# Nanobody variants against Mini-ribonuclease 3

One glutamate stood out on the surface of the target, bacterial Mini-ribonuclease 3. It sat on a helix, next to a leucine, and met consecutive residues of the starting nanobody's CDR2 loop. All structures and binding effects described here came from computation, not from experiment.

Target sequence: MRETGHSSADPRLLSPLTLAFLGDAVYELCARQRIVDEGNRPVNEMHRRTVSLVNAGAQSGAFERISELLTDEELAVYKRGRNANASSVPKHADIADYRRATGVEALFGYLYIKGEIDRINQLFELANCAGEG

Starting nanobody: QLQLVESGGGLVQPGGSLRLSCEASGFTVSDATMGWYRQAPGKQRELVAFILKSGKTNYADSVKGRFTISRDNAKNTVYLQMNSLRPEDTAIYYCAAFFKGRDYAEEYWGKGTPVTVSS

In silico complex, binder last:
């Protein structure tokens, strides 16, 4: 991850979709790091495993495992992302899963800009305890 | 003052069982998410299992079906029942408690209890 605790943007002033834009990358980095920590694999297998963790359904299920752990501030950010209107939804995605995934990504983008890297890692680990879906 | 004290670790043969205990003081275990982590020499600490305030349990894939997390509110204690133990389960096992506030989250850790699985 880039420099922690140092962002020129106040994350409370950013739109939830802007937060999710960043959080998509943050969440994927966490997923990729976990896969790398498991050892060497063919790159195409690592991509498939990454997709299994970061697809909308997986992110939606991961939220259910951690929703009780979120602070009120974190939950509010998640809800802003979940309730945001996106211009498109992938054809095969459940719209509810897509919205929840956007909420998760907004939360991770928010935490990243705040520099709360330990919290990001904690939430990702707890959310993905069972891992692959 | 919040404290978590683990016990029940030791040396066990492959295929054996152990039950770890985590006694909490300064809070009620049903008011927190409680978890077990482990750290083998030279490796990062990893999540093993956790139990939510609601009572819902979650397990790492590596232990699912072999380990069971539970709590006893009367004794203010969380357990990890470890069955079918393998040498790769050798680690120091830590109990953790997770609290959330309005705009912050806190975590507390025990000192750990060592588990060795070896012939």
């Amino acid at each position: 991850m880039r420099e922690t605790g140092h962002s020129s943007a106040d994350p409370r002033l950013l739109s939830p979709l802007t937060l999710a834009f960043l959080g998509d990358a943050v969440y994927e980095l966490c997923a990729r790091q976990r896969i790398v920590d498991e050892g060497n694999r063919p790159v195409n297998e690592m991509h498939r495993r990454t997709v299994s963790l970061v697809n909308a359904g997986a992110q939606s299920g991961a939220f259910e495992r951690i929703s009780e752990l979120l602070t009120d501030e974190e939950l509010a950010v998640y809800k802003r992302g979940r309730n945001a209107n996106a211009s498109s939804v992938p054809k095969h995605a459940d719209i509810a899963d897509y919205r929840r995934a956007t909420g998760v990504e907004a939360l991770f983008g928010y935490l990243y800009i705040k520099g709360e890297i330990d919290r990001i890692n904690q939430l990702f680990e707890l959310a993905n305890c069972a891992g692959e879906g | 003052q919040l404290q978590l004290v683990e016990s029940g670790g030791g040396l066990v043969q492959p295929g054996g069982s152990l039950r770890l205990s985590c006694e909490a003081s300064g809070f009620t275990v049903s008011d927190a998410t409680m978890g077990w982590y482990r750290q083998a020499p030279g490796k990062q600490r990893e999540l093993v299992a956790f139990i939510l305030k609601s009572g819902k349990t979650n397990y790492a894939d590596s232990v699912k079906g072999r380990f069971t997390i539970s709590r006893d509110n009367a004794k203010n204690t969380v357990y990890l029942q470890m069955n079918s133990l393998r040498p790769e389960d050798t680690a120091i096992y830590y109990c953790a408690a997770f609290f959330k506030g309005r705009d912050y989250a806190e975590e507390y850790w025990g000192k750990g209890t060592p588990v060795t699985v070896s012939s």

Numbering runs sequentially along each chain and follows no antibody scheme. The glutamate was target E68, and the leucine L69. The binder's CDR3 lay along target L69 to E73 and reached Q122, while binder L47 and F50 covered target L126 and C129. Each mutant was made from, and compared with, the working design, meaning the best sequence up to that point.

## Y59->T

The sequence containing Y59->T was predicted to bind more tightly and became the working design. Tyrosine and threonine at this CDR2 position both only grazed target C129 and A130, so the contacts did not explain the gain.

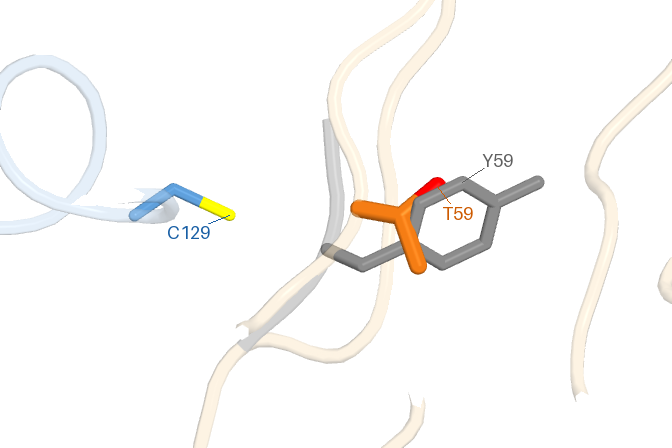
Y59->T beside target C129, with the old side chain gray, the new one orange and the target blue. Only one of the repeated predictions is pictured each time, with dashes for its possible hydrogen bonds; a bond that most other predictions lack is treated as absent in the text.

## L52->H

Taken on its own, L52->H appeared to strongly disfavor predicted binding. The CDR2 leucine had rested against target E68, whereas the mutant could not be placed reliably. A rigid, polar ring may have fitted poorly in this version of the interface.

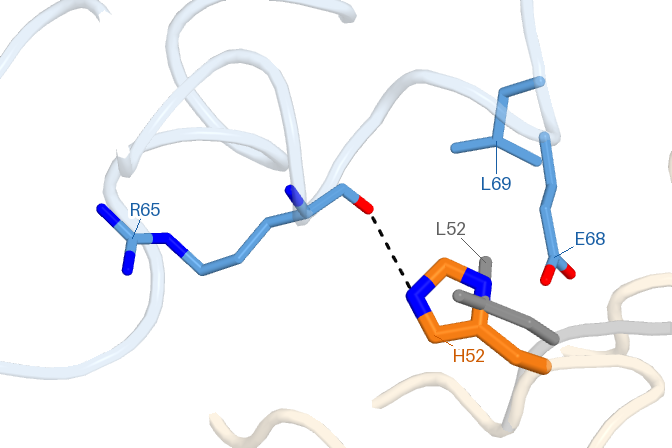
L52->H with target R65, E68 and L69.

## G101->I

The binder was changed by G101->I, and predicted binding suffered. This CDR3 glycine had made a backbone-to-backbone hydrogen bond with target D72, and the mutant gave no trustworthy pose. Glycine allows backbone angles that isoleucine resists, and the loop may have needed them.

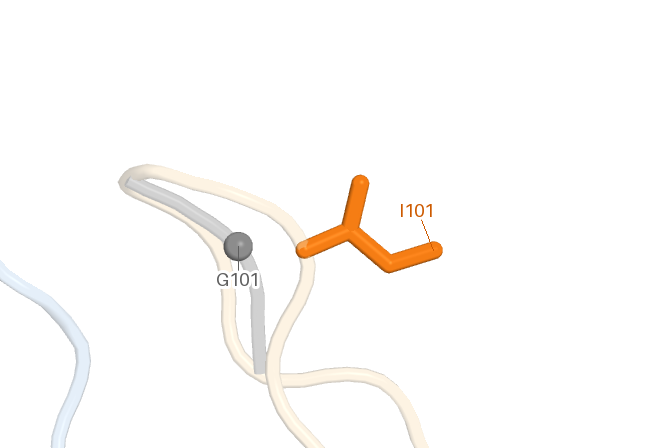
G101->I, with no target residue near enough to draw.

## K100->I

The sequence containing K100->I was predicted to bind more loosely. The CDR3 lysine had lain along target L69, L70 and T71, hydrogen-bonded to the L70 backbone and formed a salt bridge with D72. The mutant's pose was uncertain, but an isoleucine side chain can supply neither polar interaction, which probably mattered.

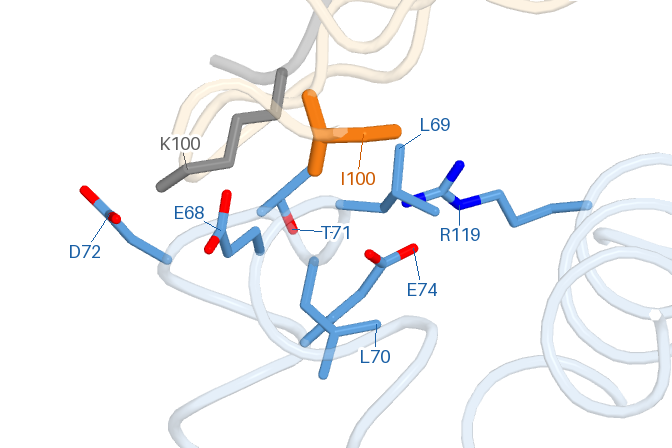
K100->I laid onto the earlier pose, among target residues including L69, L70, T71 and D72.

## Y104->T

By itself, Y104->T appeared to favor predicted binding, and it was carried forward. Before and after the swap, this CDR3 position only brushed target T71. The contacts offered no explanation, though a small, branched residue may have suited the loop's shape.

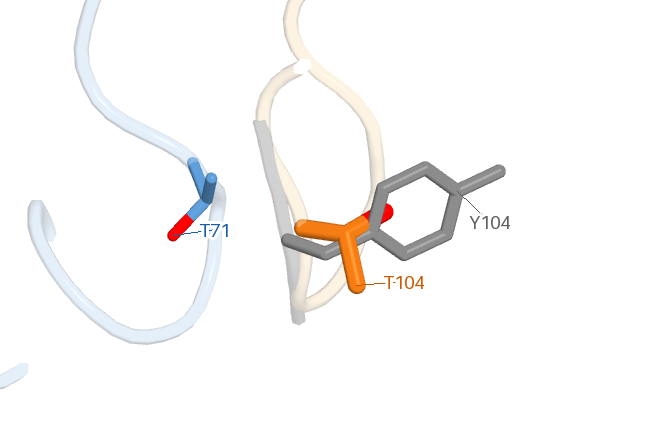
Y104->T beside target T71.

## G101->I in the T104 background

The updated binder was changed by G101->I, and a large predicted impairment followed. Here glycine had only skimmed target T71 and D72, and isoleucine found no lasting contact. Binder K53 gained packing on target E68, but binder K100 left target L69, hydrogen bonds to target E68 and G131 disappeared, and binder D103 approached the like-charged target D72. Both attempts suggested that this loop needed glycine's flexibility or small size.

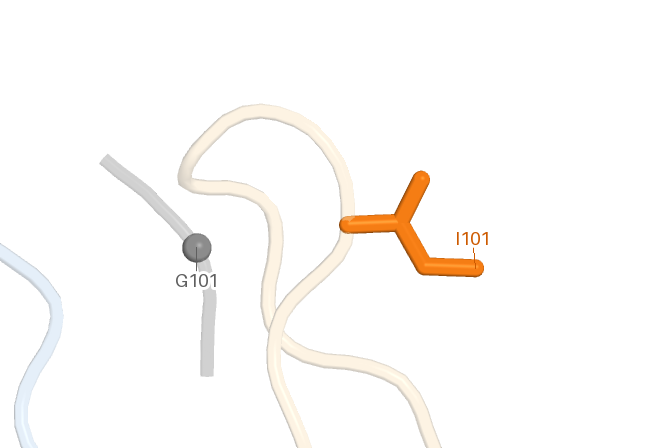
G101->I with the old binder laid onto the new pose and no target residue near enough to draw.

## A105->D

The sequence containing A105->D was predicted to bind far more loosely. The CDR3 alanine had lightly touched target T71 and R119, and no dependable pose emerged for aspartate. Despite the nearby arginine, a carboxylate may have been costly to fit and strip of water here.

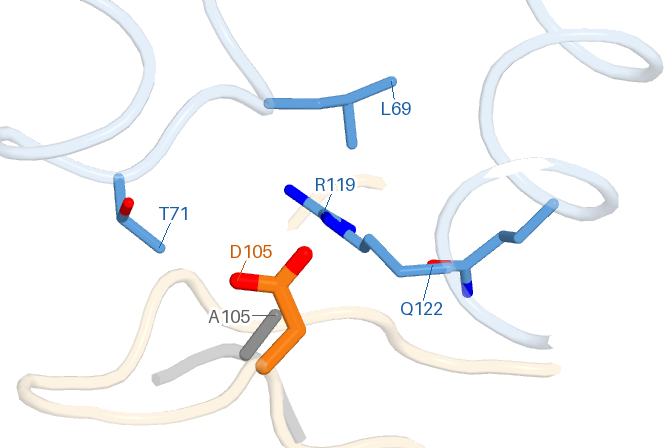
A105->D laid onto the earlier pose, with target L69, T71, R119 and Q122.

## L52->H and E107->S

Taken together, L52->H and E107->S appeared to favor predicted binding, and both entered the working design. Where leucine had met only target E68, histidine lay against E68 and L69 and hydrogen-bonded to the R65 backbone. In CDR3, serine gave up glutamate's hydrogen bond to target Q122. Binder F98 gained contact with target L69, while binder K53 lost its backbone hydrogen bond to target E68.

Histidine had fared badly before, so its effect seemed to depend on context. E107->S was never tried alone, and Y104->T had arrived in between, so no single swap could take the credit.

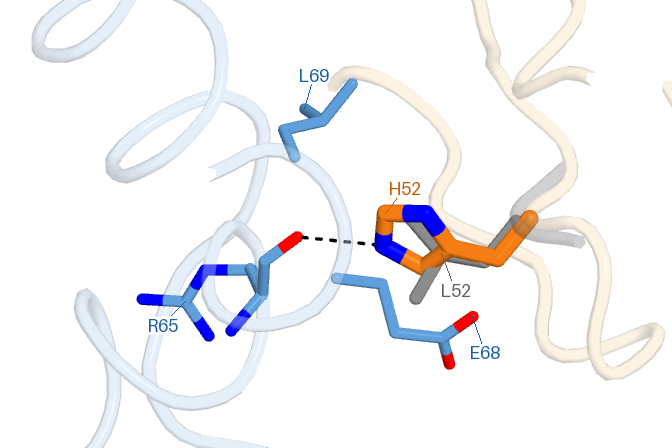
L52->H in the double mutant, with target R65, E68 and L69.

## R102->F

The binder was changed by R102->F, and predicted binding fell sharply. The arginine's backbone had hydrogen-bonded to the backbones of target D72 and E73. Phenylalanine instead settled against target L69, Q122 and L126, with a backbone hydrogen bond to R119. The pose shifted, rearranging the contacts of binder T33, H52 and K53. The ring may have drawn CDR3 toward a hydrophobic patch at the expense of more valuable backbone pairing.

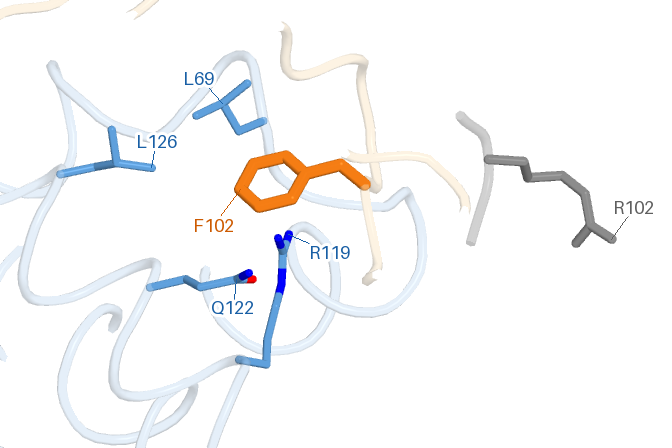
R102->F with the old binder laid onto the new pose, near target L69, R119, Q122 and L126.

## K53->R and T59->Y

The sequence containing K53->R and T59->Y was predicted to bind more loosely. Both CDR2 positions kept only marginal contacts, 53 with target E68 and 59 with target C129 and A130, while binder D61 lost its packing against target A130. The result agreed with the earlier preference for threonine at 59, but the arginine could also have contributed.

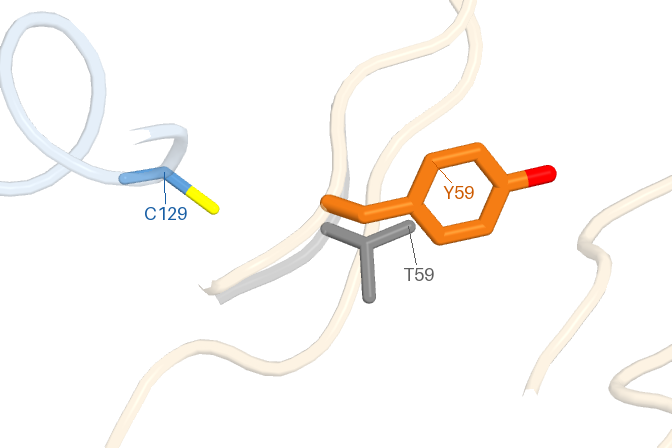
T59->Y beside target C129.

## T104->G

On its own, T104->G appeared to strongly disfavor predicted binding. The faint contact with target T71 remained, but binder R102 lost its backbone pairing with target D72 and E73, and binder D103 came away from target E73. Since threonine outranked both tyrosine and glycine, this position probably helped shape the loop, with tyrosine too bulky and glycine too flexible.

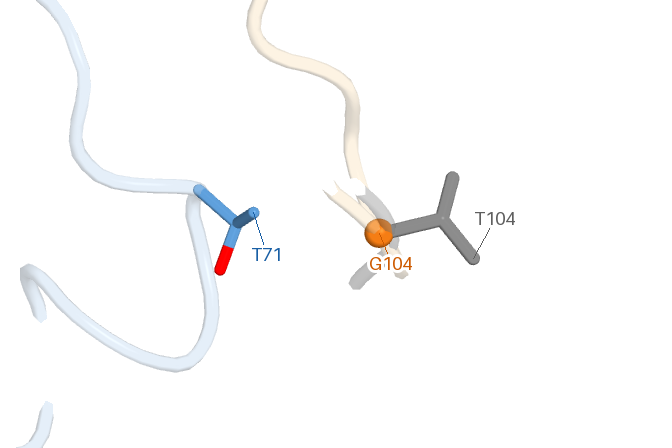
T104->G beside target T71.

## N58->G

The binder was changed by N58->G, and a severe predicted impairment followed. The CDR2 asparagine had leaned against target R65, and the mutant had no reliable pose. Removing the side chain presumably cost that packing and may also have loosened the backbone.

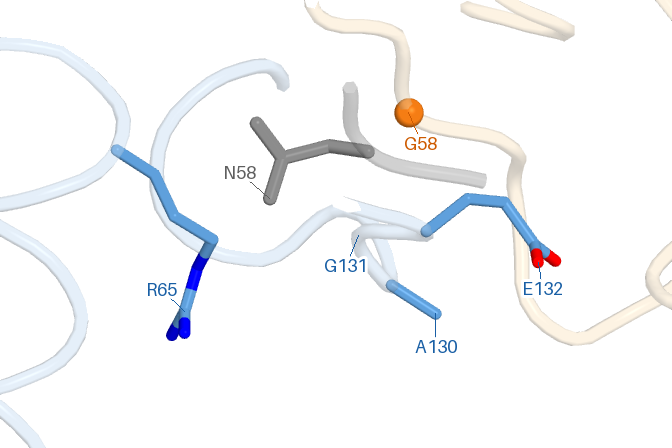
N58->G with target R65, A130, G131 and E132.

## H52->F

The sequence containing H52->F was predicted to bind much more loosely. Phenylalanine lay against target R65, E68 and L69 but could not reproduce histidine's hydrogen bond to the R65 backbone. Binder K100 gained contact with target E68 yet lost its salt bridge to D72, and binder F98 left target L69. In this background, the ring's polar nitrogens seemed to matter.

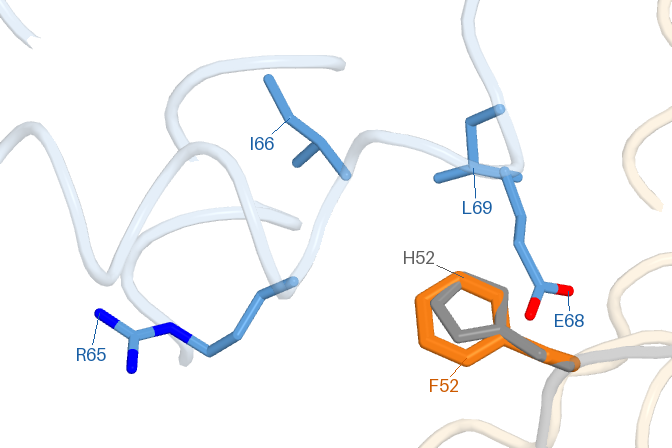
H52->F with target R65, I66, E68 and L69.

## S54->Y

Taken alone, S54->Y appeared to strongly disfavor predicted binding. The CDR2 serine had hydrogen-bonded to target E68, and the mutant could not be positioned with confidence. Tyrosine also has a hydroxyl, but probably held it too far out to serve the same purpose.

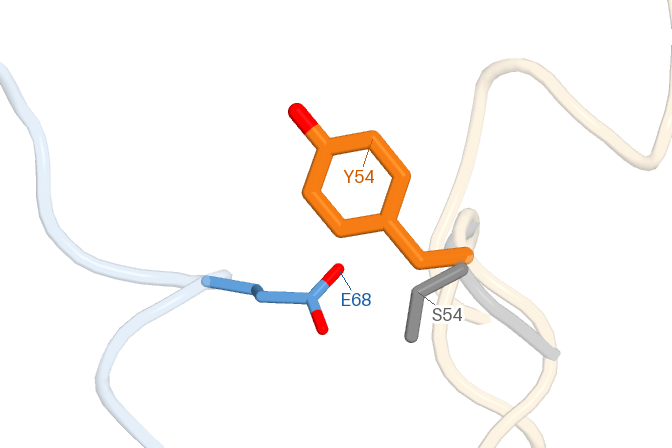
S54->Y laid onto the earlier pose, beside target E68.

## T59->I and F98->Q

The binder was changed by T59->I and F98->Q, and predicted binding dropped steeply. Isoleucine, like threonine, only grazed target C129 and A130. In CDR3, phenylalanine had pressed against target L69 and Q122, whereas glutamine merely brushed them and L126. Binder S107 gained a hydrogen bond to target Q122. Lost aromatic packing was a plausible cause of the drop, although neither swap was tested separately.

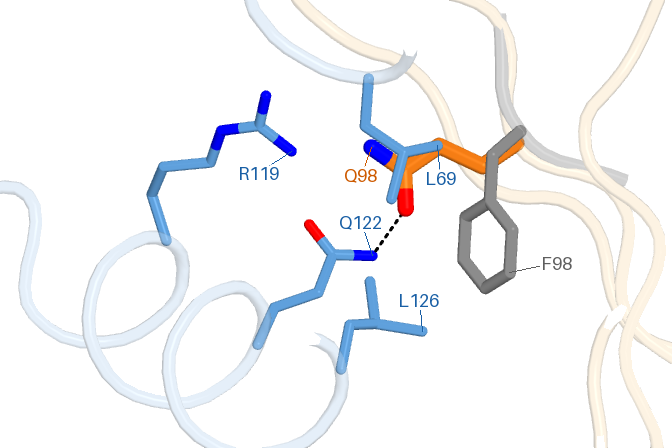
F98->Q with target L69, R119, Q122 and L126.

## R102->H and D103->K

The sequence containing R102->H and D103->K was predicted to bind about as tightly as the working design, which was retained. Histidine preserved the backbone pairing with target D72 and E73 and added packing and a hydrogen bond to D72. Lysine removed a like charge beside target E73 but also gave up the packing there. Gains and losses may have cancelled, or the backbone pairing may have mattered more than either side chain.

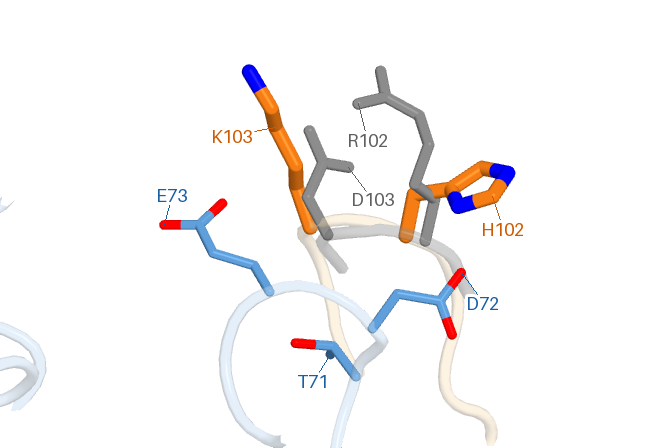
R102->H and D103->K with target T71, D72 and E73.

## T33->V

Taken on its own, T33->V appeared to favor predicted binding, and it was kept. The CDR1 threonine had contacted target L69, and valine reached both E68 and L69. Binder H52 left target L69 and traded its hydrogen bond to the R65 backbone for packing on R65 and a hydrogen bond to E68. Binder K53 gained packing on that glutamate, while binder S54 lost its hydrogen bond to it. A methyl in place of a hydroxyl probably suited the leucine and the glutamate's nonpolar stem.

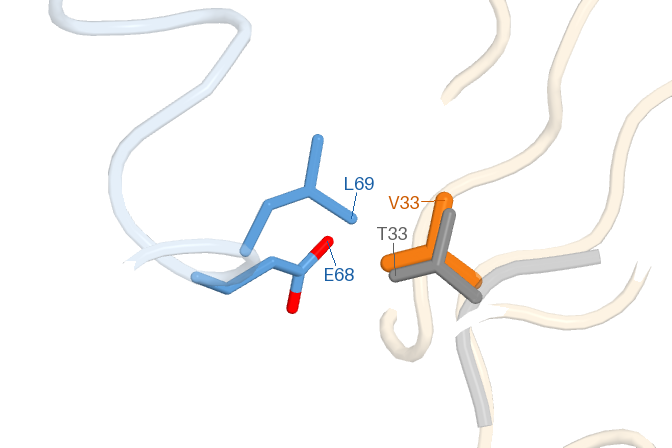
T33->V with target E68 and L69.

## The final design

The best design carried T33->V, L52->H, Y59->T, Y104->T and E107->S. Its predicted binding was far better than that of the start, and its interface was modelled with confidence.

Final nanobody: QLQLVESGGGLVQPGGSLRLSCEASGFTVSDAVMGWYRQAPGKQRELVAFIHKSGKTNTADSVKGRFTISRDNAKNTVYLQMNSLRPEDTAIYYCAAFFKGRDTAESYWGKGTPVTVSS

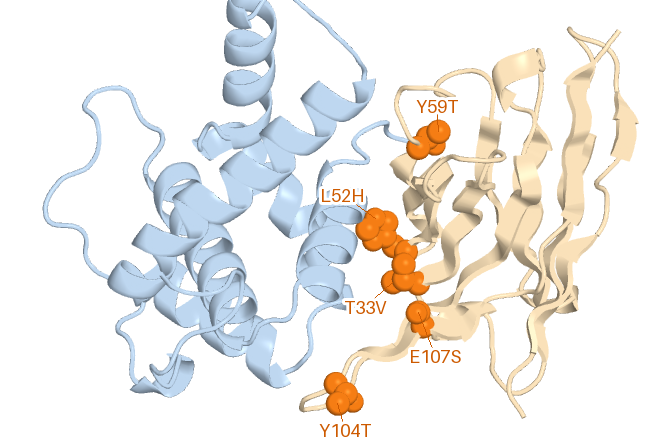
The final complex, with the target pale blue, the binder pale orange and side chains that differ from the start as orange spheres.

## What this target wants from a binder

The predictions favored nonpolar cover for the target's leucines. Binder V33 and F98 met target L69, while binder L47 and F50, which were never varied, met target L126 and C129. Around target R65 and E68 they favored polar CDR2 residues: asparagine at 58, a small serine at 54, and histidine at 52 when accompanied by binder T104 and S107. Threonine was preferred at binder 59, whose backbone paired with target G131 in the final model.

At the target's acidic D72 and E73, the predictions favored a salt bridge from binder K100 and backbone pairing from binder 101 and 102, apparently supported by glycine at 101 and threonine at 104. Histidine at 102 with lysine at 103 was tolerated.

They disfavored phenylalanine at binder 52 or 102, tyrosine at 54, isoleucine at 100 or 101, glycine at 58 or 104, and aspartate at 105. New hydrophobic contacts were not rewarded when CDR3 lost its salt bridge or its backbone pairing with the target.